User: The target is a bacterial cupin type-2 domain-containing protein, possibly just one domain of it: MQKSKVLKPNEINWEPHPQLANAKVAYLLSNRDEKVDVTCLLVHLPAGTQVEKHTHENSDDIVYVLKGKGKMWIDQVGDVPMVEGTFIRIPKGVLHQPRHIEEDLIAYDVFYPFLA

The starting design is a 74-residue minibinder: MIEEIIKKGKEVLEEFLKKNESDATVEKFDRLTDNGEEYILRFLLYLKKYGEFIFQYVFFDKKTKEIEVREPPI

The two are predicted to dock like this:
Amino acid sequence: MQKSKVLKPNEINWEPHPQLANAKVAYLLSNRDEKVDVTCLLVHLPAGTQVEKHTHENSDDIVYVLKGKGKMWIDQVGDVPMVEGTFIRIPKGVLHQPRHIEEDLIAYDVFYPFLA
Amino acid sequence: MIEEIIKKGKEVLEEFLKKNESDATVEKFDRLTDNGEEYILRFLLYLKKYGEFIFQYVFFDKKTKEIEVREPPI
Repeated sequence: MQKSKVLKPNEINWEPHPQLANAKVAYLLSNRDEKVDVTCLLVHLPAGTQVEKHTHENSDDIVYVLKGKGKMWIDQVGDVPMVEGTFIRIPKGVLHQPRHIEEDLIAYDVFYPFLA
Repeated sequence: MIEEIIKKGKEVLEEFLKKNESDATVEKFDRLTDNGEEYILRFLLYLKKYGEFIFQYVFFDKKTKEIEVREPPI
């Protein structure tokens, strides 16, 4: 039986992004820590962050932008704005790239099945 | 031995691609970075579906010797 999880704002643990030197992530719910089938995290991309094109081969990438300004390039869609309130679902295997991060971007990011 | 770690990393990456039915091919090993706790292996992949090259990262845990493909959040 899985336990309920509550994180107060001061309990959110920001750690370095695994690949981007100045970026950060905060894992809210994960397979790594709770053995659940989903990853829920916050991501912080400082303005000017460069992100390589990539895929998630086993996970949908679901993004909800909380703050900031940038673009998400998605194969067959092109650049879409990332501004407060933007919702993006990127299916597994779809090539994409965060681009043109003009203001520090903070997003709630969900991977199903889990990424970590 | 670093060469063996790279070889095992490539094998794990190829299995990951096969398991996920990806048409990508591992073209070359690009570099190793040491963050103190893990070796981070960067491989160049060719994505046939897109006609594009990308970097893929494979992590080797120095303590457990476990190898894991990790894709970036967002």

Where do they meet?

Model: The binder's C-terminal tail, P72, P73 and I74, reaches into a pocket lined by the target's V25, V43, L45, H54, H96 and P98. The binder's third strand and first helix lie along the rim, mainly the target loop from E52 to N58, while binder Y50 rests against target D75 and L95. All structures and effects here come from comparing computed models, and none is measured.

User: True or false: N20L+R42Y makes it a weaker binder of the target.

Model: True, it is predicted to become much weaker. Binder N20, in the first helix, lies against target E57 and N58, and binder R42, in the second strand, forms a salt bridge with target E52. The variant cannot be placed reliably, so its new contacts are unknown, and either edit could be responsible. The starting design remains the running best.

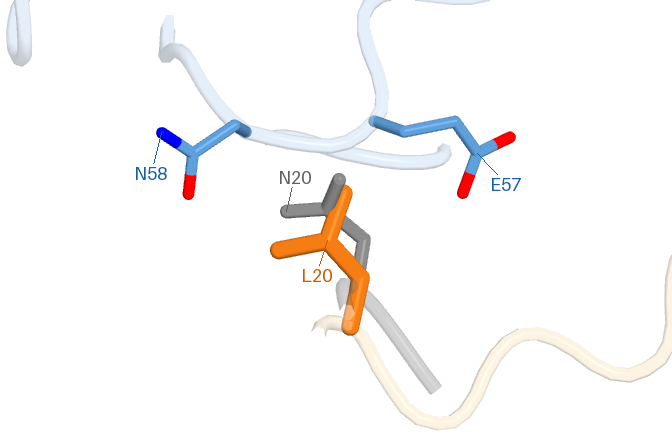
N20L beside target E57 and N58, with the old side chain gray, the new one orange and target residues blue. These views use one predicted model apiece and draw its polar contacts as dashes; the description keeps to bonds found in a majority of the models.

User: Rate L47M: helps, hurts, or neutral?

Model: Neutral in the prediction, so it is not kept. Binder L47, in the second strand, only grazes target T55 and L95. The longer methionine settles against T55, while binder I74 loses touch with target V63 and M72. A small gain at the rim may be offset in the pocket.

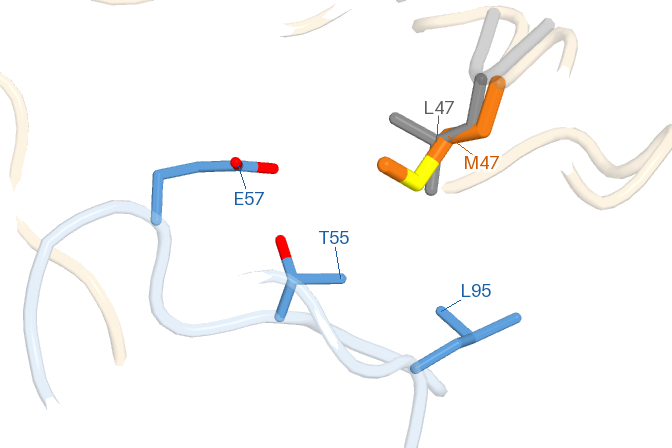
L47M with target T55, E57 and L95.

User: Describe how the E52L+F55L variant binds compared with the running best.

Model: It is predicted to bind more weakly, and is set aside. Both edits are in the third strand. Binder E52 trades its salt bridge with target K53 for a nonpolar contact with target L95, while binder L55 still touches target E52, as the phenylalanine does. Binder R42 also loses its salt bridge. Lost charge pairing is a plausible cause, though the trial cannot separate the edits.

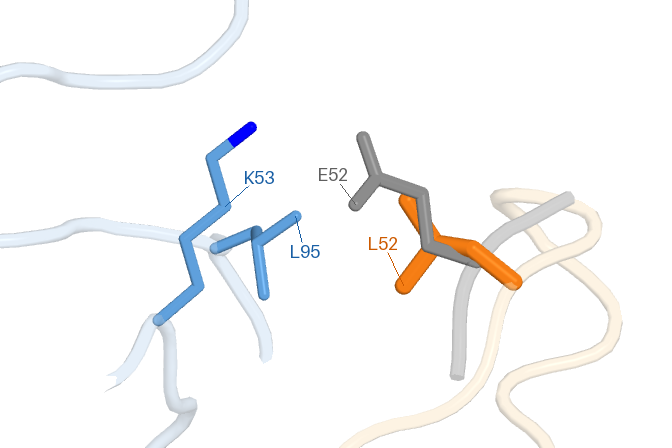
Binder edit E52L with target K53 and L95.

User: Up, down, or flat: binding after I74P?

Model: Sharply down in the model, so isoleucine stays. Binder I74 buries its side chain among target V43, L45, V63, M72 and P98, and its backbone hydrogen-bonds to target H54, H96 and D109. The proline variant has no dependable bound structure. Its ring shortens the reach, restricts the backbone and removes the amide hydrogen, any of which could spoil the fit.

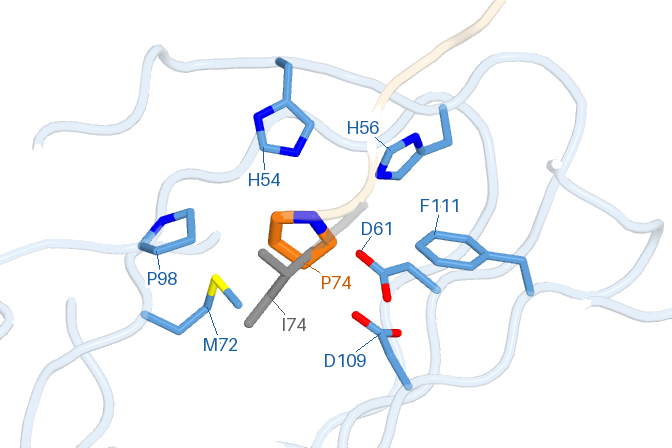
I74P among target residues including H54, H56, P98 and D109.

User: True or false: E52Y+Y57Q weakens binding.

Model: True, predicted binding falls steeply, and neither edit is kept. In the running best's third strand, binder E52 pairs with target K53, and binder Y57 leans on target Q19 and hydrogen-bonds to target E52. The edits remove a charge at one position and a ring at the other, but the modelled complex is too uncertain to show what replaces those contacts.

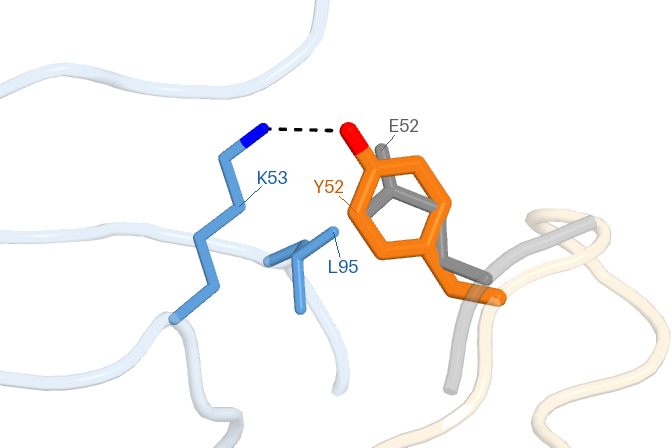
Binder edit E52Y with target K53 and L95.

User: Does P72H help, hurt, or come out neutral?

Model: It is predicted to be neutral, and is not adopted. Binder P72 touches target Q19 and H54, with a backbone hydrogen bond to target H56. Histidine keeps these and also reaches target H17 and L20. However, binder P73 loses target F111 and binder I74 loses target M72, so gains and losses along the tail may cancel.

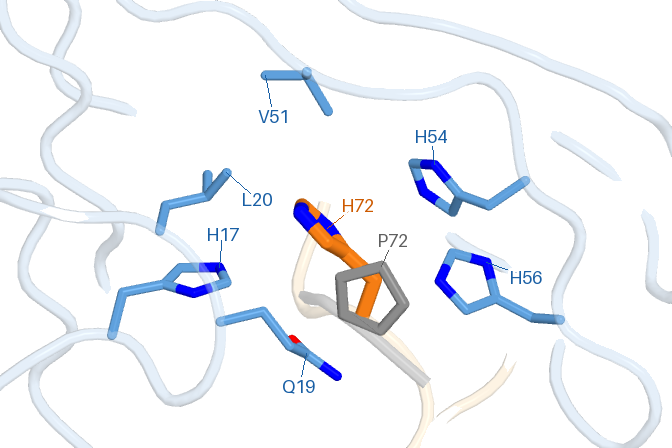
P72H with target H17, Q19, L20, H54 and H56.

User: How does the F59Y variant bind compared with the running best?

Model: About equally well, by the prediction, so the starting design stands. Binder F59, in the third strand, only brushes target P18. Tyrosine's hydroxyl adds a hydrogen bond to that proline's backbone, but such a bond may gain little over the bonds both groups can make with water.

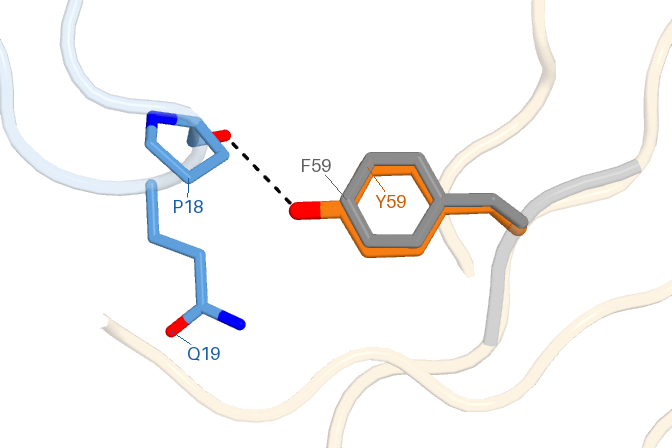
F59Y beside target P18 and Q19.

User: Up, down, or flat: binding after E71K+I74V?

Model: Down in the prediction, and both edits are dropped. Binder E71, in the tail, lies against target H56 and hydrogen-bonds to the backbone of target E57. Lysine reverses its charge, while valine at binder position 74 offers the pocket less hydrophobic bulk. Either could matter, and the variant's placement is too doubtful to say more.

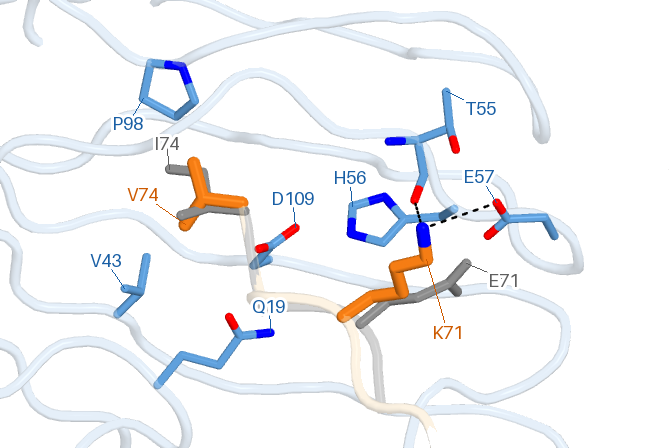
E71K+I74V with target residues including V43, H56, E57 and P98.

User: True or false: Q56K makes it a weaker binder.

Model: False, it is predicted to become much stronger, and this is the new running best. Binder Q56, in the third strand, has no lasting contact with the target. Lysine hydrogen-bonds to both the backbone and side chain of target T55 and lies against target E57. Its long reach and positive tip probably suit this loop with its nearby acid, even though binder I54 and F55 lose contacts.

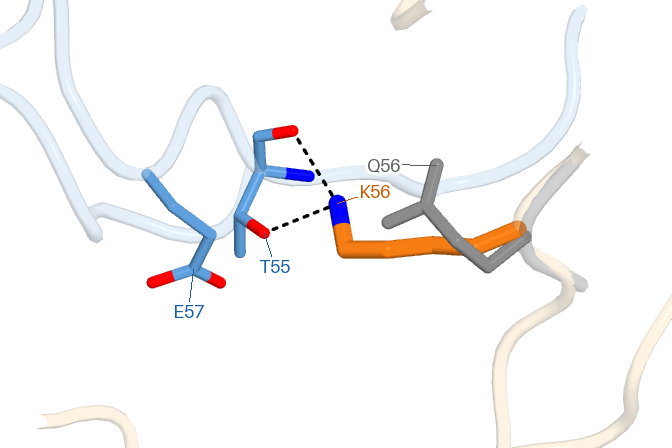
Q56K with target T55 and E57.

User: Rate P72M on that background: helps, hurts, or neutral?

Model: It helps predicted binding, and joins Q56K in the running best. Methionine keeps proline's contacts and adds target H17, L20 and E52, although binder R42 loses its salt bridge. Histidine also reaches H17 and L20 without benefit, so the gain may come from methionine's flexible, nonpolar fit or its contact with target E52.

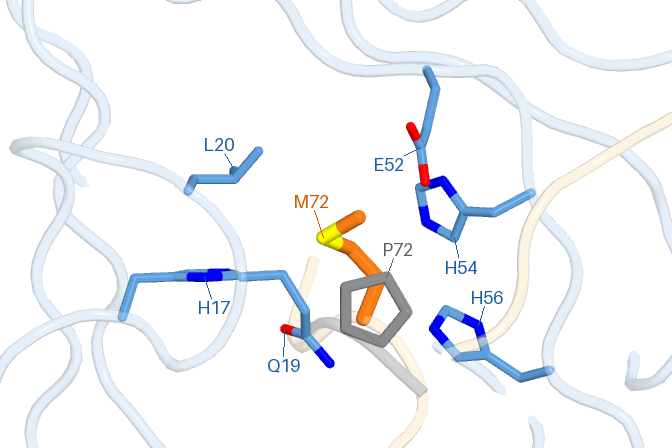
P72M with target H17, Q19, L20, E52, H54 and H56.

User: Describe how the K56Y+M72L variant binds compared with the running best.

Model: It is expected to bind far more weakly, so neither edit stays. Binder Y56 hydrogen-bonds to target T55 as lysine does, but has no charge. Binder L72 retains target Q19, E52 and H54 while losing H17 and L20. This trial alone cannot divide the loss between them.

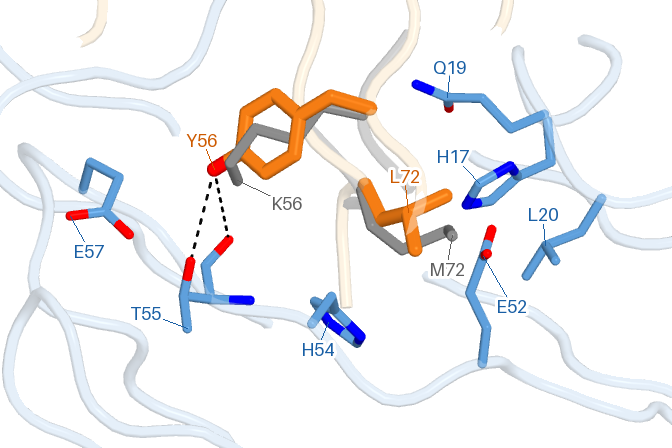
Binder edits K56Y+M72L with target residues including H17, L20, T55 and E57.

User: Up, down, or flat: binding after K56Y alone?

Model: Far down in the model, so lysine stays. The hydrogen bonds to target T55 persist, which suggests that lysine's charge or slender shape matters beyond those bonds. Binder Y57 and M72 also stop nestling against target E52. Since this edit suffices for a large loss, the cost of M72L remains unknown.

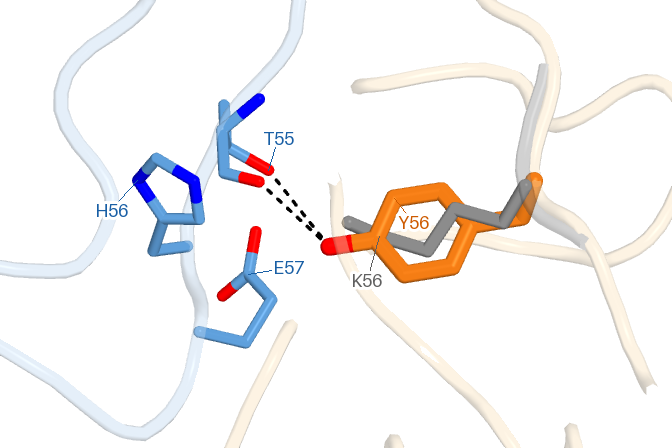
K56Y with target T55, H56 and E57.

User: True or false: E71Q weakens binding.

Model: True, as predicted, so glutamate stays. Binder E71 sits near the like-charged target E57, and removing its charge might seem helpful. Glutamine keeps the contact with target H56 and the bond to E57's backbone, and adds target L115, while binder K56 gains a salt bridge with E57. These contacts do not explain the decline.

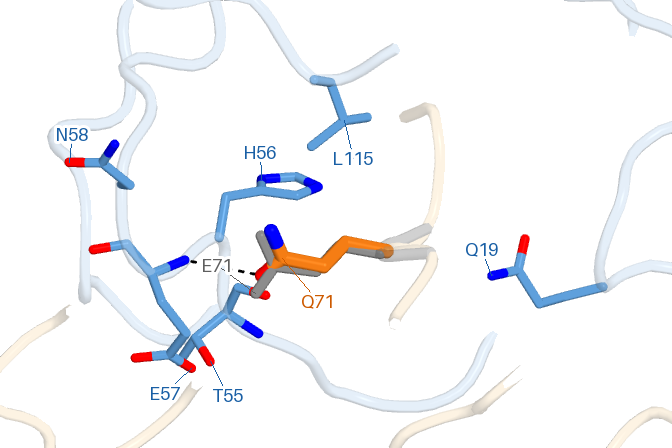
E71Q with target residues including H56, E57 and L115.

User: Rate Y57Q: helps, hurts, or neutral?

Model: It hurts computed binding and is not kept. Glutamine still touches target Q19 but loses tyrosine's packing and hydrogen bond with target E52. Binder M72 also loses target H17 and E52, so the ring may both span the rim and help position the tail.

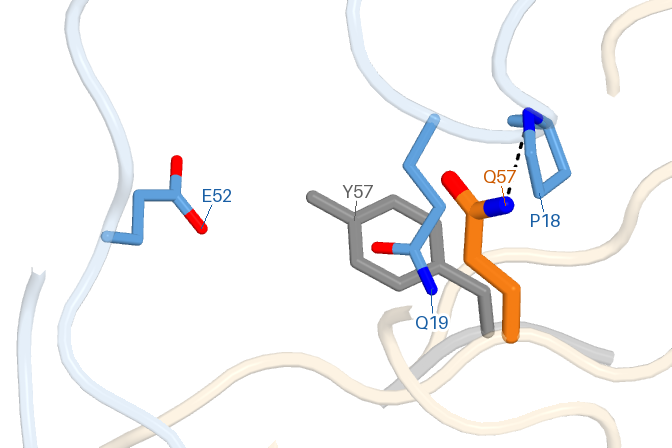
Y57Q with target P18, Q19 and E52.

User: How does the E71A variant bind compared with the running best?

Model: Much more weakly in the prediction, leaving the running best unchanged. Alanine touches target L115 and bonds through its backbone to target Q19, but gives up target H56 and the bond to target E57's backbone. Binder K56 also loses its bonds to target T55 and pairs with E57 instead. Glutamate may therefore help hold that lysine in place, a job glutamine could partly do.

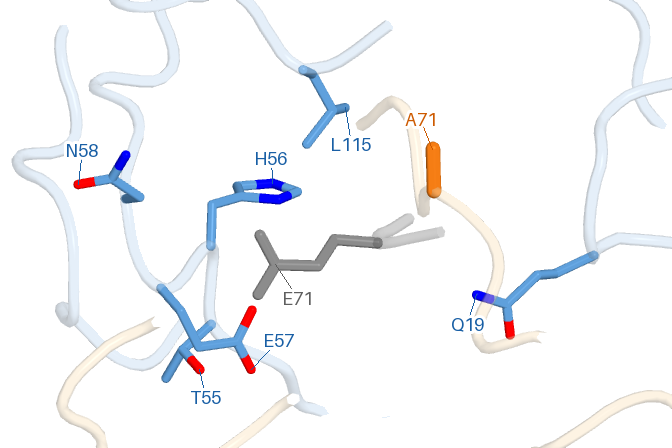
E71A with target residues including Q19, T55, H56, E57 and L115.

User: Up, down, or flat: binding after F16W+N20M?

Model: Up in the model, and both edits are carried forward. In the first helix, binder W16 meets target E57, and binder M20 meets target E57 and N58, the same partners as before. The larger side chains may cover this loop more fully, but neither can be credited alone. Elsewhere, binder F59 gains target Q19, and binder I74 gains target V43 while losing its bond to target H96.

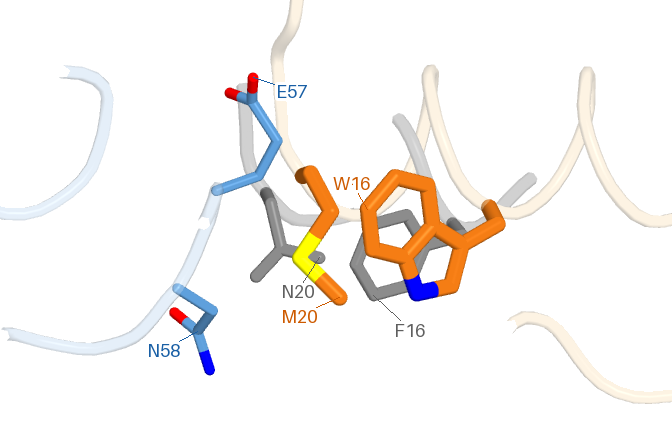
F16W+N20M beside target E57 and N58.

User: Which design is best overall?

Model: The one carrying F16W+N20M+Q56K+P72M, which has a confidently modelled interface and is predicted to bind far better than the start: MIEEIIKKGKEVLEEWLKKMESDATVEKFDRLTDNGEEYILRFLLYLKKYGEFIFKYVFFDKKTKEIEVREMPI

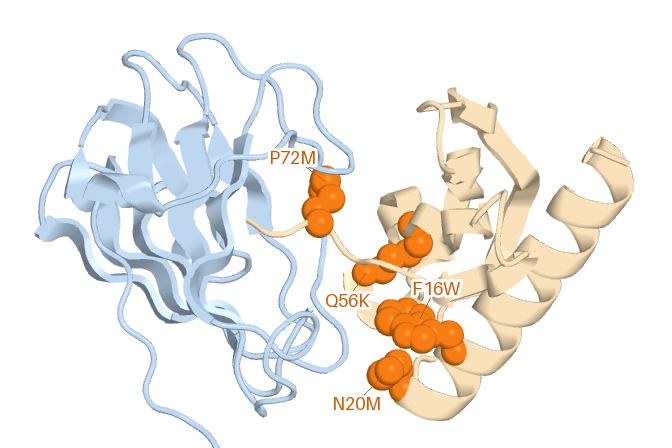
The whole complex, with the target pale blue, the binder pale orange and the side chains changed by F16W+N20M+Q56K+P72M as orange spheres.

User: What does this target want from a binder?

Model: The predictions favor a hydrophobic tail in the pocket, supported by polar contacts around the rim. In the binder's tail, that means isoleucine at 74, flexible methionine at 72 and glutamate at 71, with P73 in contact but untested. In the third strand, they favor lysine at 56 against target T55 and tyrosine at 57 between target Q19 and E52. Paired edits give less direct support for an acid at binder position 52, facing target K53, and for bulky binder W16 and M20 over target E57 and N58.

They argue against proline at binder position 74, tyrosine at 56, glutamine at 57, and glutamine or alanine at 71. Extra contacts alone, as with L47M, F59Y and P72H, are no assurance of better predicted binding.